Client: My target is an antibiotic biosynthesis monooxygenase from Actinomycetota. The site is a helical stretch with the loop and strand that follow it, and my binder is a nanobody.

The target sequence: MSIVVVATAFPVPEHRAEVIAAFEEAITRVHDEPGVERYALHEGPDRLVMIEEYESAEARSEHLKGKALGDLRSALEGKLSSALDVQVLTPHPAGDPQKGAL

The starting nanobody: QVQLQESGGGLVQPGGSLRLSCAASGFTIDDYDMSWVRQAPGEGREWVSDILSDAGVIFYADSVKGRFTIARDNVKNTLYLLMDSLKSDDTAVYYCARSNKLLVFGPLSAYDHWGQGTQVTVSS

Computed backbone of the complex, before any changes:
């Protein structure tokens, strides 16, 4: 059963560019992790959103334990204005397979 | 009532080891993200380690990786910090802290409860 995660970060404004760079570094490493189907950064005016998809709960668990996320945790220390908001979701496919599913 | 009580601090020589304990009451420890945070004399608070409620995922600050181990005992409802290869730079008051939000990448203000702290002194 695949897992979708929406993770929202709120950078301290002075550190926004550094936070983006840290996410970009993590992306190159996370895309090589087994079972990661999507790890895609999105920008809003005051936030950054990672939209993630894992082929299984086991794949997500391995990502959480992985070196890439651990290094990202260290790189972002002190650079966020609030705690990371993480929504762990189960896909609900409906309608057109391309438009109603990730 | 949520309470956190640290213990196990003390005076230790460089290279020595200590085990800190944080007894939790008023909540079940593995339902929350838990952290160790330290404060050296005259300094701000510094994050040390997290253990998340989500799958028991663990993170460490670069300054302590390979030397410190965070653990929890759900039967005793207690958080631990096992400190090996201690250095003078590890001298600080060590606090146990709780959050009901994912602490990964968050500021210290995200913690909703703190213990009283336990002093660790590493003599040079």

Consultant: All the structures and binding effects I describe are computed predictions, not laboratory measurements. Numbering runs sequentially along each chain, without an antibody scheme. Each variant is made from, and compared with, the best design so far, which I call the parent sequence.

Client: The binder's F105, in CDR3, rests against target L69, R73, L76 and L84. Does the F105V variant hold on more tightly?

Consultant: Seemingly not; its predicted grip loosens greatly, and no reliable bound arrangement emerges. Valine is probably too short to reach across those leucines.

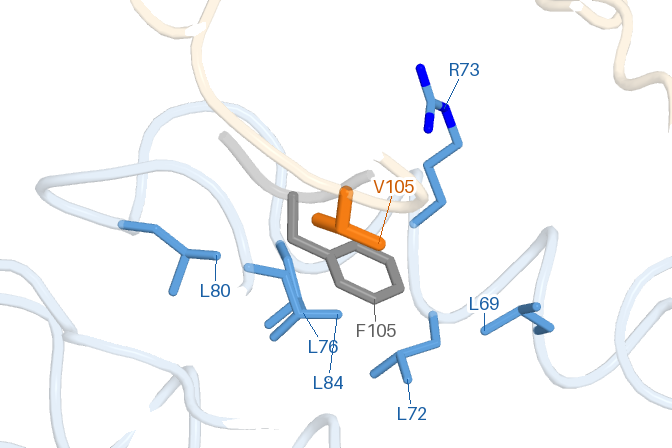
F105V, with the old side chain gray, the new one orange, and target residues including L69, R73, L76 and L84 blue. Dashes in these pictures mark polar contacts in a single prediction; the discussion ignores those that don't recur across predictions.

Client: F105Y adds a hydroxyl to that same ring. Does it bind more poorly, as my colleague thinks, or not?

Consultant: Far more poorly, by prediction. The complex becomes uncertain, so I can only infer that a polar tip is hard to accommodate among the target's leucines.

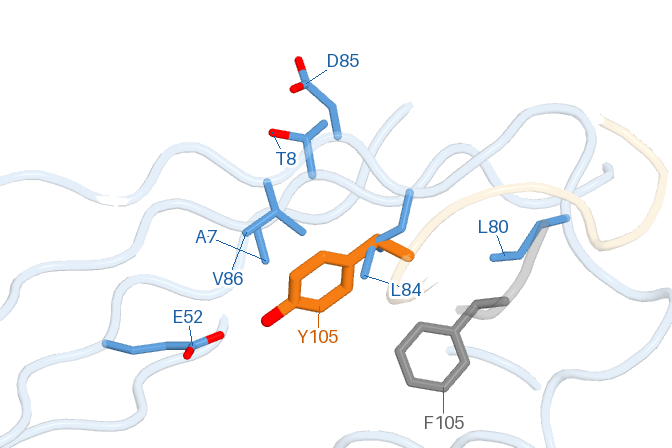
F105Y laid onto the parent's pose, near target L80, L84 and V86.

Client: In CDR2, F59 lies against target L69, G70 and R73. Does F59N favour binding or disfavour it?

Consultant: It strongly disfavours predicted binding, leaving no dependable placement. Glycine lets a flat ring lie close to a helix, and a small polar amide probably cannot replace that cover.

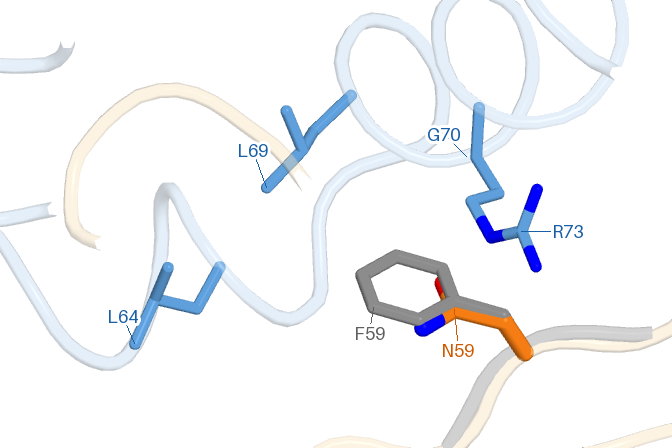
F59N laid onto the parent's pose, with target L64, L69, G70 and R73.

Client: V57, also in CDR2, touches target L64. Would V57A leave binding unaffected?

Consultant: No, predicted binding rises sharply, and V57A enters the parent sequence. Alanine still touches L64, while binder A55 gains contact with target S61 and binder K101 leaves target A83. The smaller side chain may let CDR2 settle more comfortably against the helix.

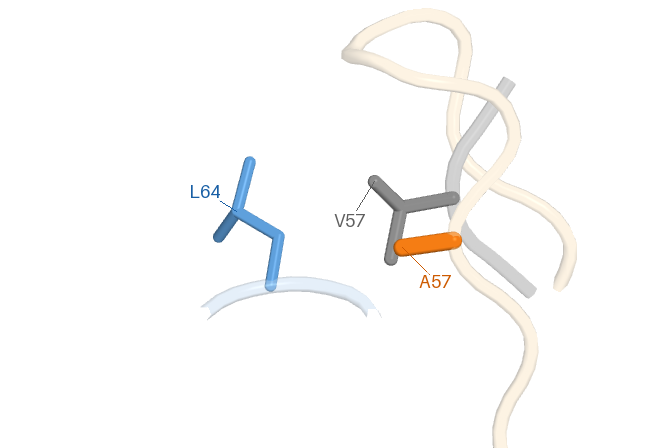
V57A beside target L64.

Client: F105 now touches target L69, R73 and L84, with a backbone-to-backbone hydrogen bond to L84. Does F105W grip more tightly?

Consultant: Seemingly yes; modelled binding improves, and the edit is carried forward. Tryptophan keeps those interactions and adds target L72 and L76, although binder D54 loses touch with target L64. The larger ring system likely fills this leucine-rich pocket more completely.

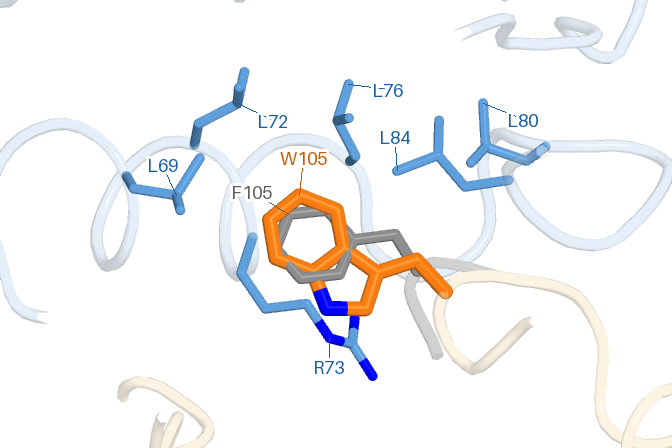
F105W among target L69, L72, R73, L76 and L84.

Client: P107 in CDR3 sits against the target's loop at S81 and S82. Is my colleague's suspicion that P107V binds more poorly borne out or overturned?

Consultant: Borne out: predicted binding falls. Valine meets target S82 and A83. Binder L102 and L103 gain target V86, among other shifts, but W105 loses its backbone hydrogen bond and binder K65 its salt bridge to target D71. Proline's rigidity may keep CDR3 in register.

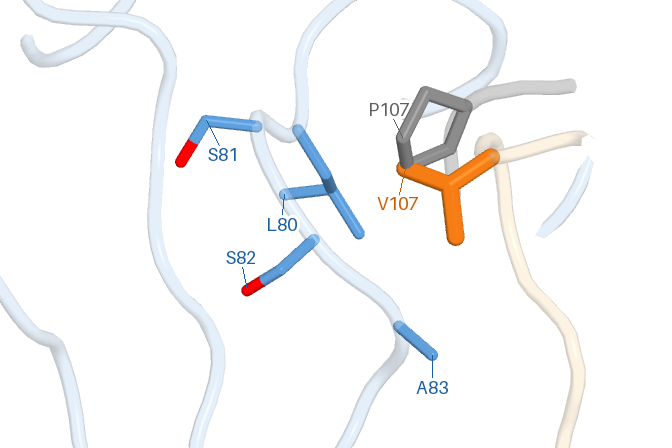
P107V beside target S81, S82 and A83.

Client: D54 in CDR2 forms a salt bridge with target R60. Does D54E favour binding or disfavour it?

Consultant: Neither, it seems from the prediction, so the parent sequence stays. Glutamate keeps the bridge and touches target L64, while binder L103 picks up target V86. The extra length appears tolerable when the charge is preserved.

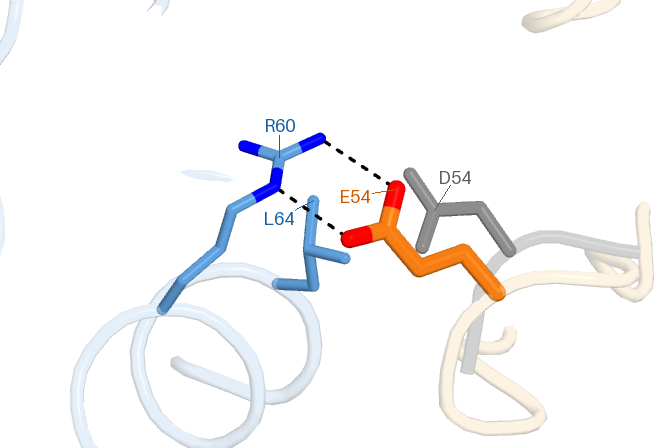
D54E with target R60 and L64.

Client: Would D54Q, which gives that partner of target R60 a neutral amide, leave binding unaffected?

Consultant: No, binding is expected to drop. Glutamine finds no lasting contact with the target; elsewhere, binder L102 and L103 reach target V86, and L103 leaves target A83. Since glutamate is about the same size and is tolerated, the missing charge is the likely cause.

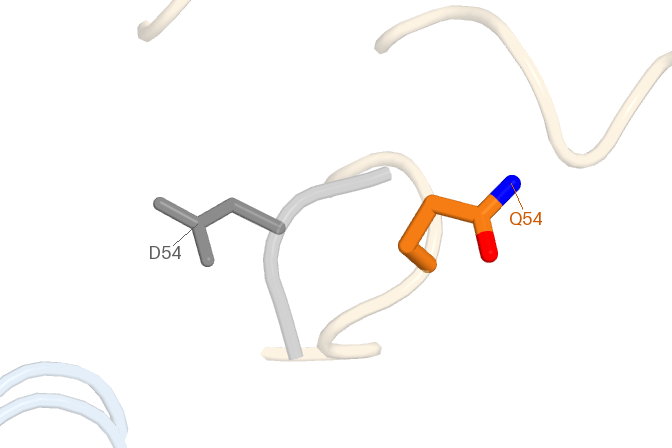
D54Q, with the old binder laid onto the new pose and no target residue close enough to draw.

Client: The binder's W105 contacts target L69, L72, R73, L76 and L84. Does W105E hold on more tightly?

Consultant: Seemingly not; the computed grip is far looser, with no trustworthy pose. Although target R73 offers an opposite charge, burying a carboxylate among leucines is probably costly, and the ring's broad surface is gone.

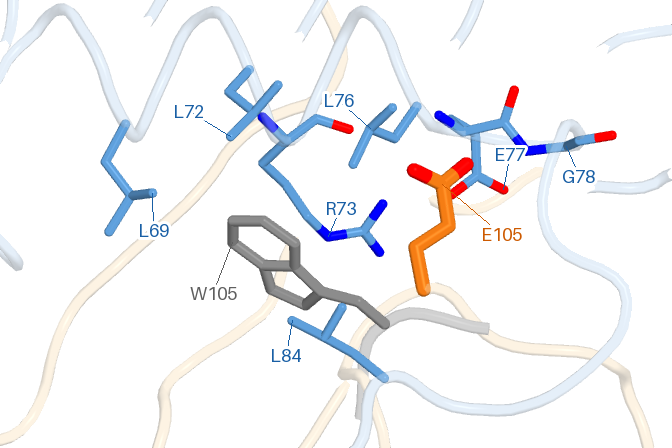
W105E laid onto the parent's pose, among target L69, L72, R73, L76 and L84.

Client: D50 in CDR2 makes a salt bridge with target R73. My colleague expects D50Y to bind more poorly; I am undecided. What is your opinion?

Consultant: The prediction sides with your colleague, by a wide margin. The nanobody finds no convincing placement. Tyrosine removes the charge pairing and may also crowd the arginine.

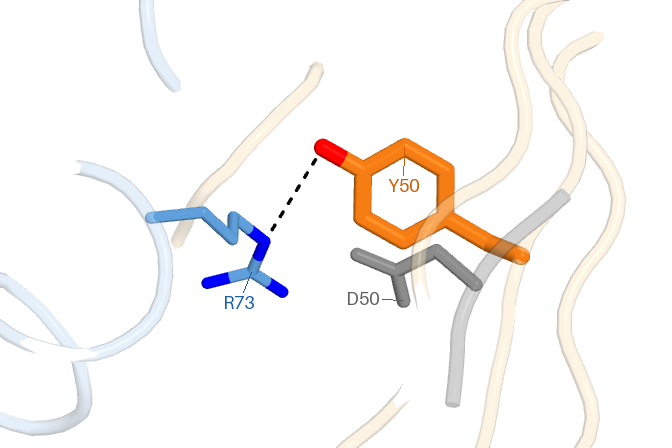
D50Y beside target R73.

Client: Back to the binder's P107, against target S81 and S82. Does P107N help binding or hinder it?

Consultant: It greatly hinders predicted binding. Asparagine hydrogen-bonds to the backbone of target S81 and touches S82 and A83, but binder W105 loses its backbone bond and binder L103 leaves A83. A new hydrogen bond apparently cannot make up for the shape proline imposes.

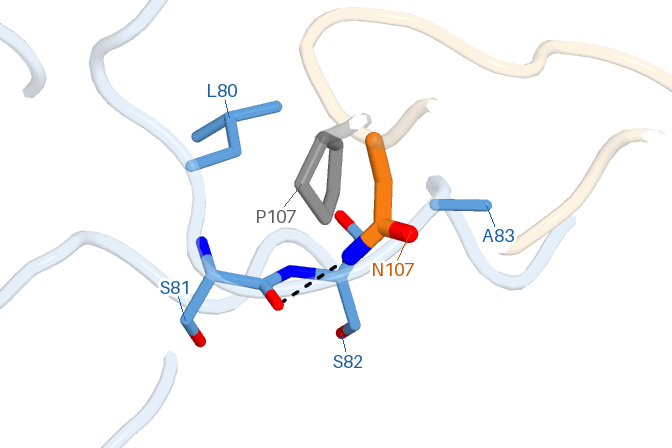
P107N beside target S81, S82 and A83.

Client: L103 in CDR3 touches target A83. Is it true that L103F would leave binding unaffected?

Consultant: No, modelled binding rises, and L103F joins V57A/F105W in the parent sequence. Phenylalanine trades A83 for target L64, L84 and V86. Its ring plausibly spans the hydrophobic surface between helix and strand better than leucine can.

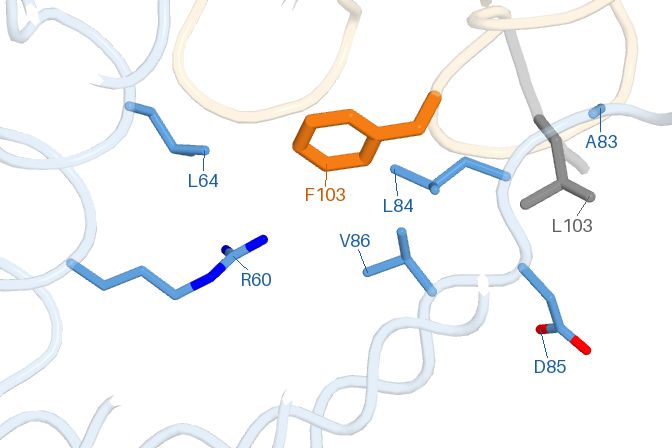
L103F among target L64, A83, L84 and V86.

Client: D50N keeps the shape of the aspartate paired with target R73, but is neutral. Does this variant hold on more tightly?

Consultant: Seemingly not; its predicted hold is much weaker, and its position on the target is unresolved. With size nearly unchanged, this points to the negative charge as what matters.

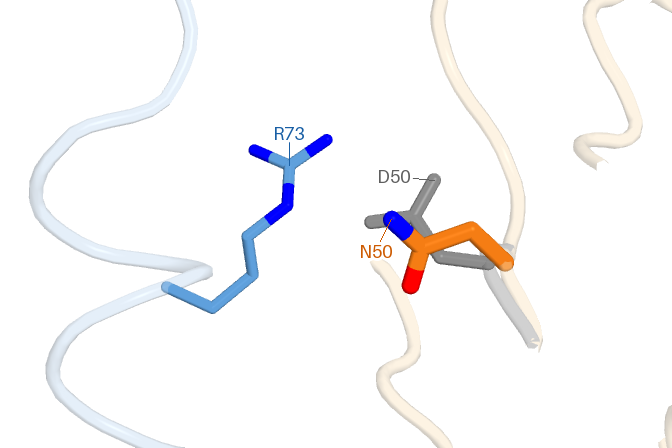
D50N laid onto the parent's pose, beside target R73.

Client: W105F restores the starting residue where tryptophan meets target L69, L72, R73, L76 and L84. With F103 present, does it bind more poorly, as my colleague supposes, or not?

Consultant: It does, according to the prediction. Phenylalanine keeps L69, R73 and L84 but loses the other leucines and the backbone bond. Binder F103 also parts from target L64 and L84, suggesting that tryptophan helps seat the neighbouring ring.

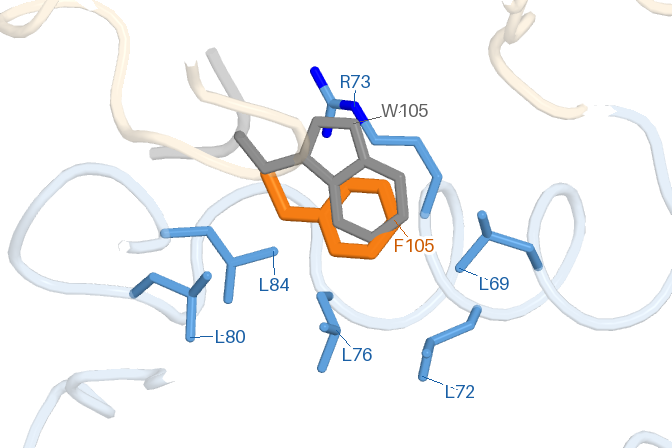
W105F among target L69, L72, R73, L76 and L84.

Client: In the present parent sequence, D50 still pairs with target R73. Does D50Y favour or disfavour binding here?

Consultant: It again heavily disfavours computed binding, with no credible complex. Better packing in CDR3 does not appear to compensate for losing this salt bridge.

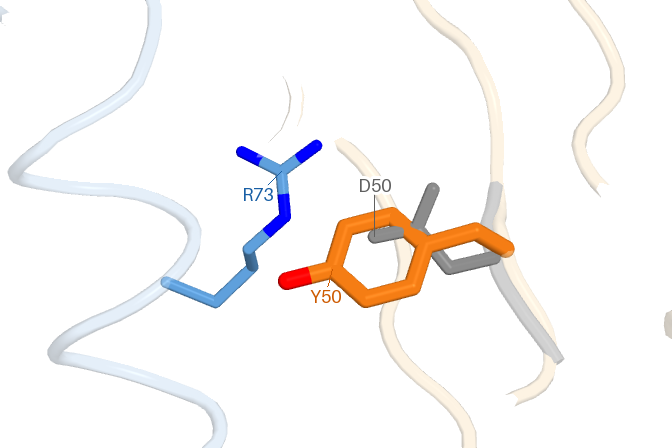
D50Y laid onto the parent's pose, beside target R73.

Client: The binder's F103 lies against target L64, L84 and V86. Would F103W leave binding unaffected?

Consultant: Yes, predicted binding is essentially unaffected, so F103 stays. Tryptophan touches the same residues, and binder K101 regains target A83. Phenylalanine may already cover the useful part of this patch.

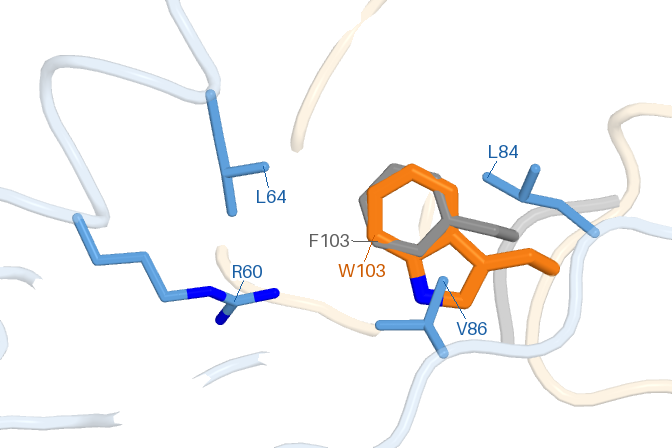
F103W with target R60, L64, L84 and V86.

Client: The binder's D54 now bridges to target R60 and touches target L64. Does D54G give a tighter grip?

Consultant: Seemingly not; the modelled grip slackens greatly. Glycine only grazes L64, and the bridge disappears. Losing the whole side chain, perhaps with added loop flexibility, could explain why it costs more than glutamine.

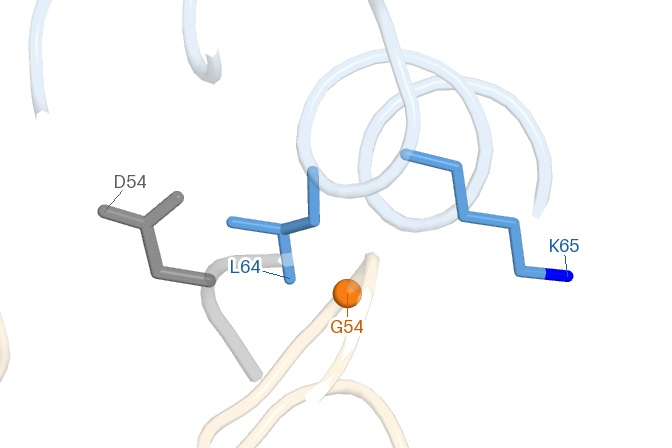
D54G near target L64 and K65, with the old binder laid onto the new pose.

Client: P107S puts serine where the binder's proline meets target S81 and S82. Should I accept or reject my colleague's view that it binds more poorly?

Consultant: Accept it: predicted binding is far weaker. Serine retains only S82. As with valine and asparagine, I suspect the loop misses proline's constraint on its backbone.

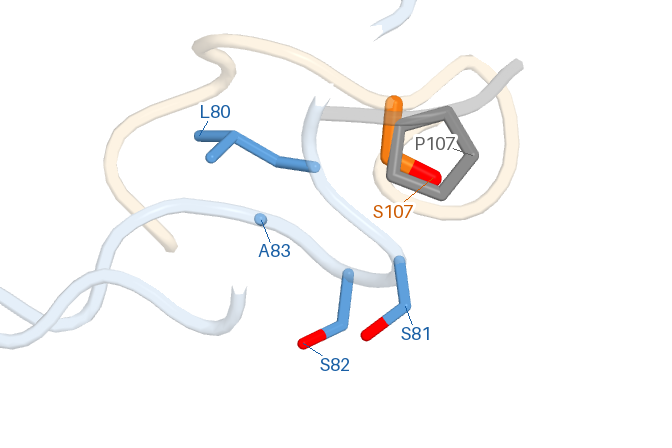
P107S beside target L80, S81, S82 and A83.

Client: W105I puts a branched hydrophobic residue where the binder's tryptophan meets target L69, L72, R73, L76 and L84. Does that favour binding or disfavour it?

Consultant: It strongly disfavours it in the prediction. Isoleucine keeps R73, L76, L84 and the backbone bond, but misses L69 and L72. Binder A55 gains target S61, while binder D62 loses its hydrogen bond to target S74. Hydrophobicity seems insufficient without a ring's reach.

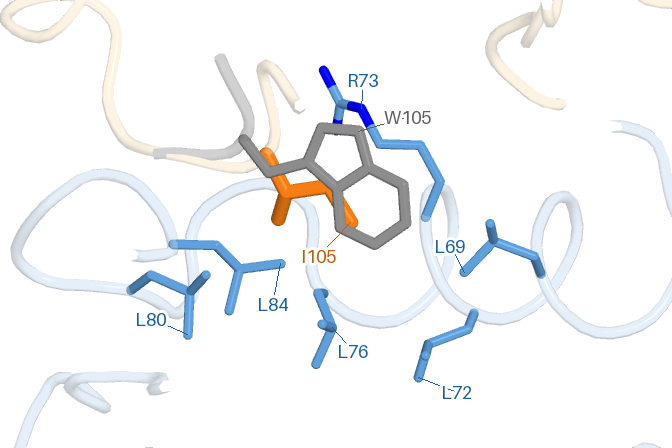
W105I among target L69, L72, R73, L76 and L84.

Client: Which design comes out best overall?

Consultant: V57A/L103F/F105W, which has a confidently modelled interface and is predicted to bind far better than the starting nanobody.

Its sequence: QVQLQESGGGLVQPGGSLRLSCAASGFTIDDYDMSWVRQAPGEGREWVSDILSDAGAIFYADSVKGRFTIARDNVKNTLYLLMDSLKSDDTAVYYCARSNKLFVWGPLSAYDHWGQGTQVTVSS

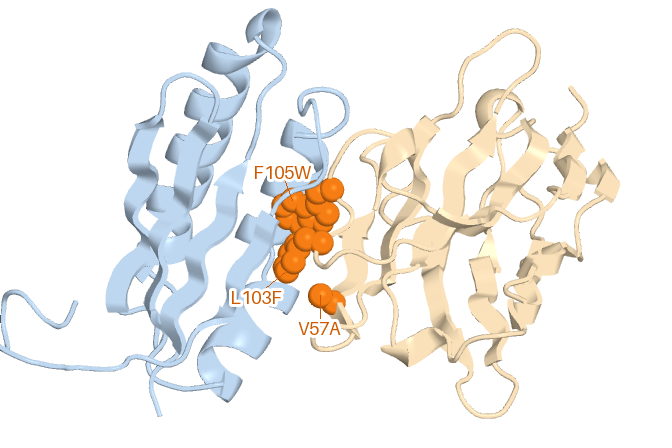
The whole final complex, with the target pale blue, the binder pale orange and the V57A/L103F/F105W side chains as orange spheres.

Client: So what does this target want from a binder?

Consultant: The predictions favour aromatic packing flanked by salt bridges. In CDR3, they prefer tryptophan at 105, filling the target's leucine-rich pocket while its backbone bonds to target L84. Position 103 suits phenylalanine or tryptophan over target L64, L84 and V86, and 107 suits proline against the target's loop.

In CDR2, they favour aspartate at 50 for target R73, either acidic residue at 54 for target R60, a small alanine at 57, and phenylalanine at 59 against the helix. The binder's framework adds contacts whose importance no variant tests: W47 with target R73 and E77, Y60, D62 and K65 with target S74, and K65 with target D71.

The predictions argue against removing either CDR2 charge, swapping F59 for a small polar residue, or replacing P107. At 105, avoid branched aliphatic or acidic side chains, and even tyrosine, close as it is to phenylalanine.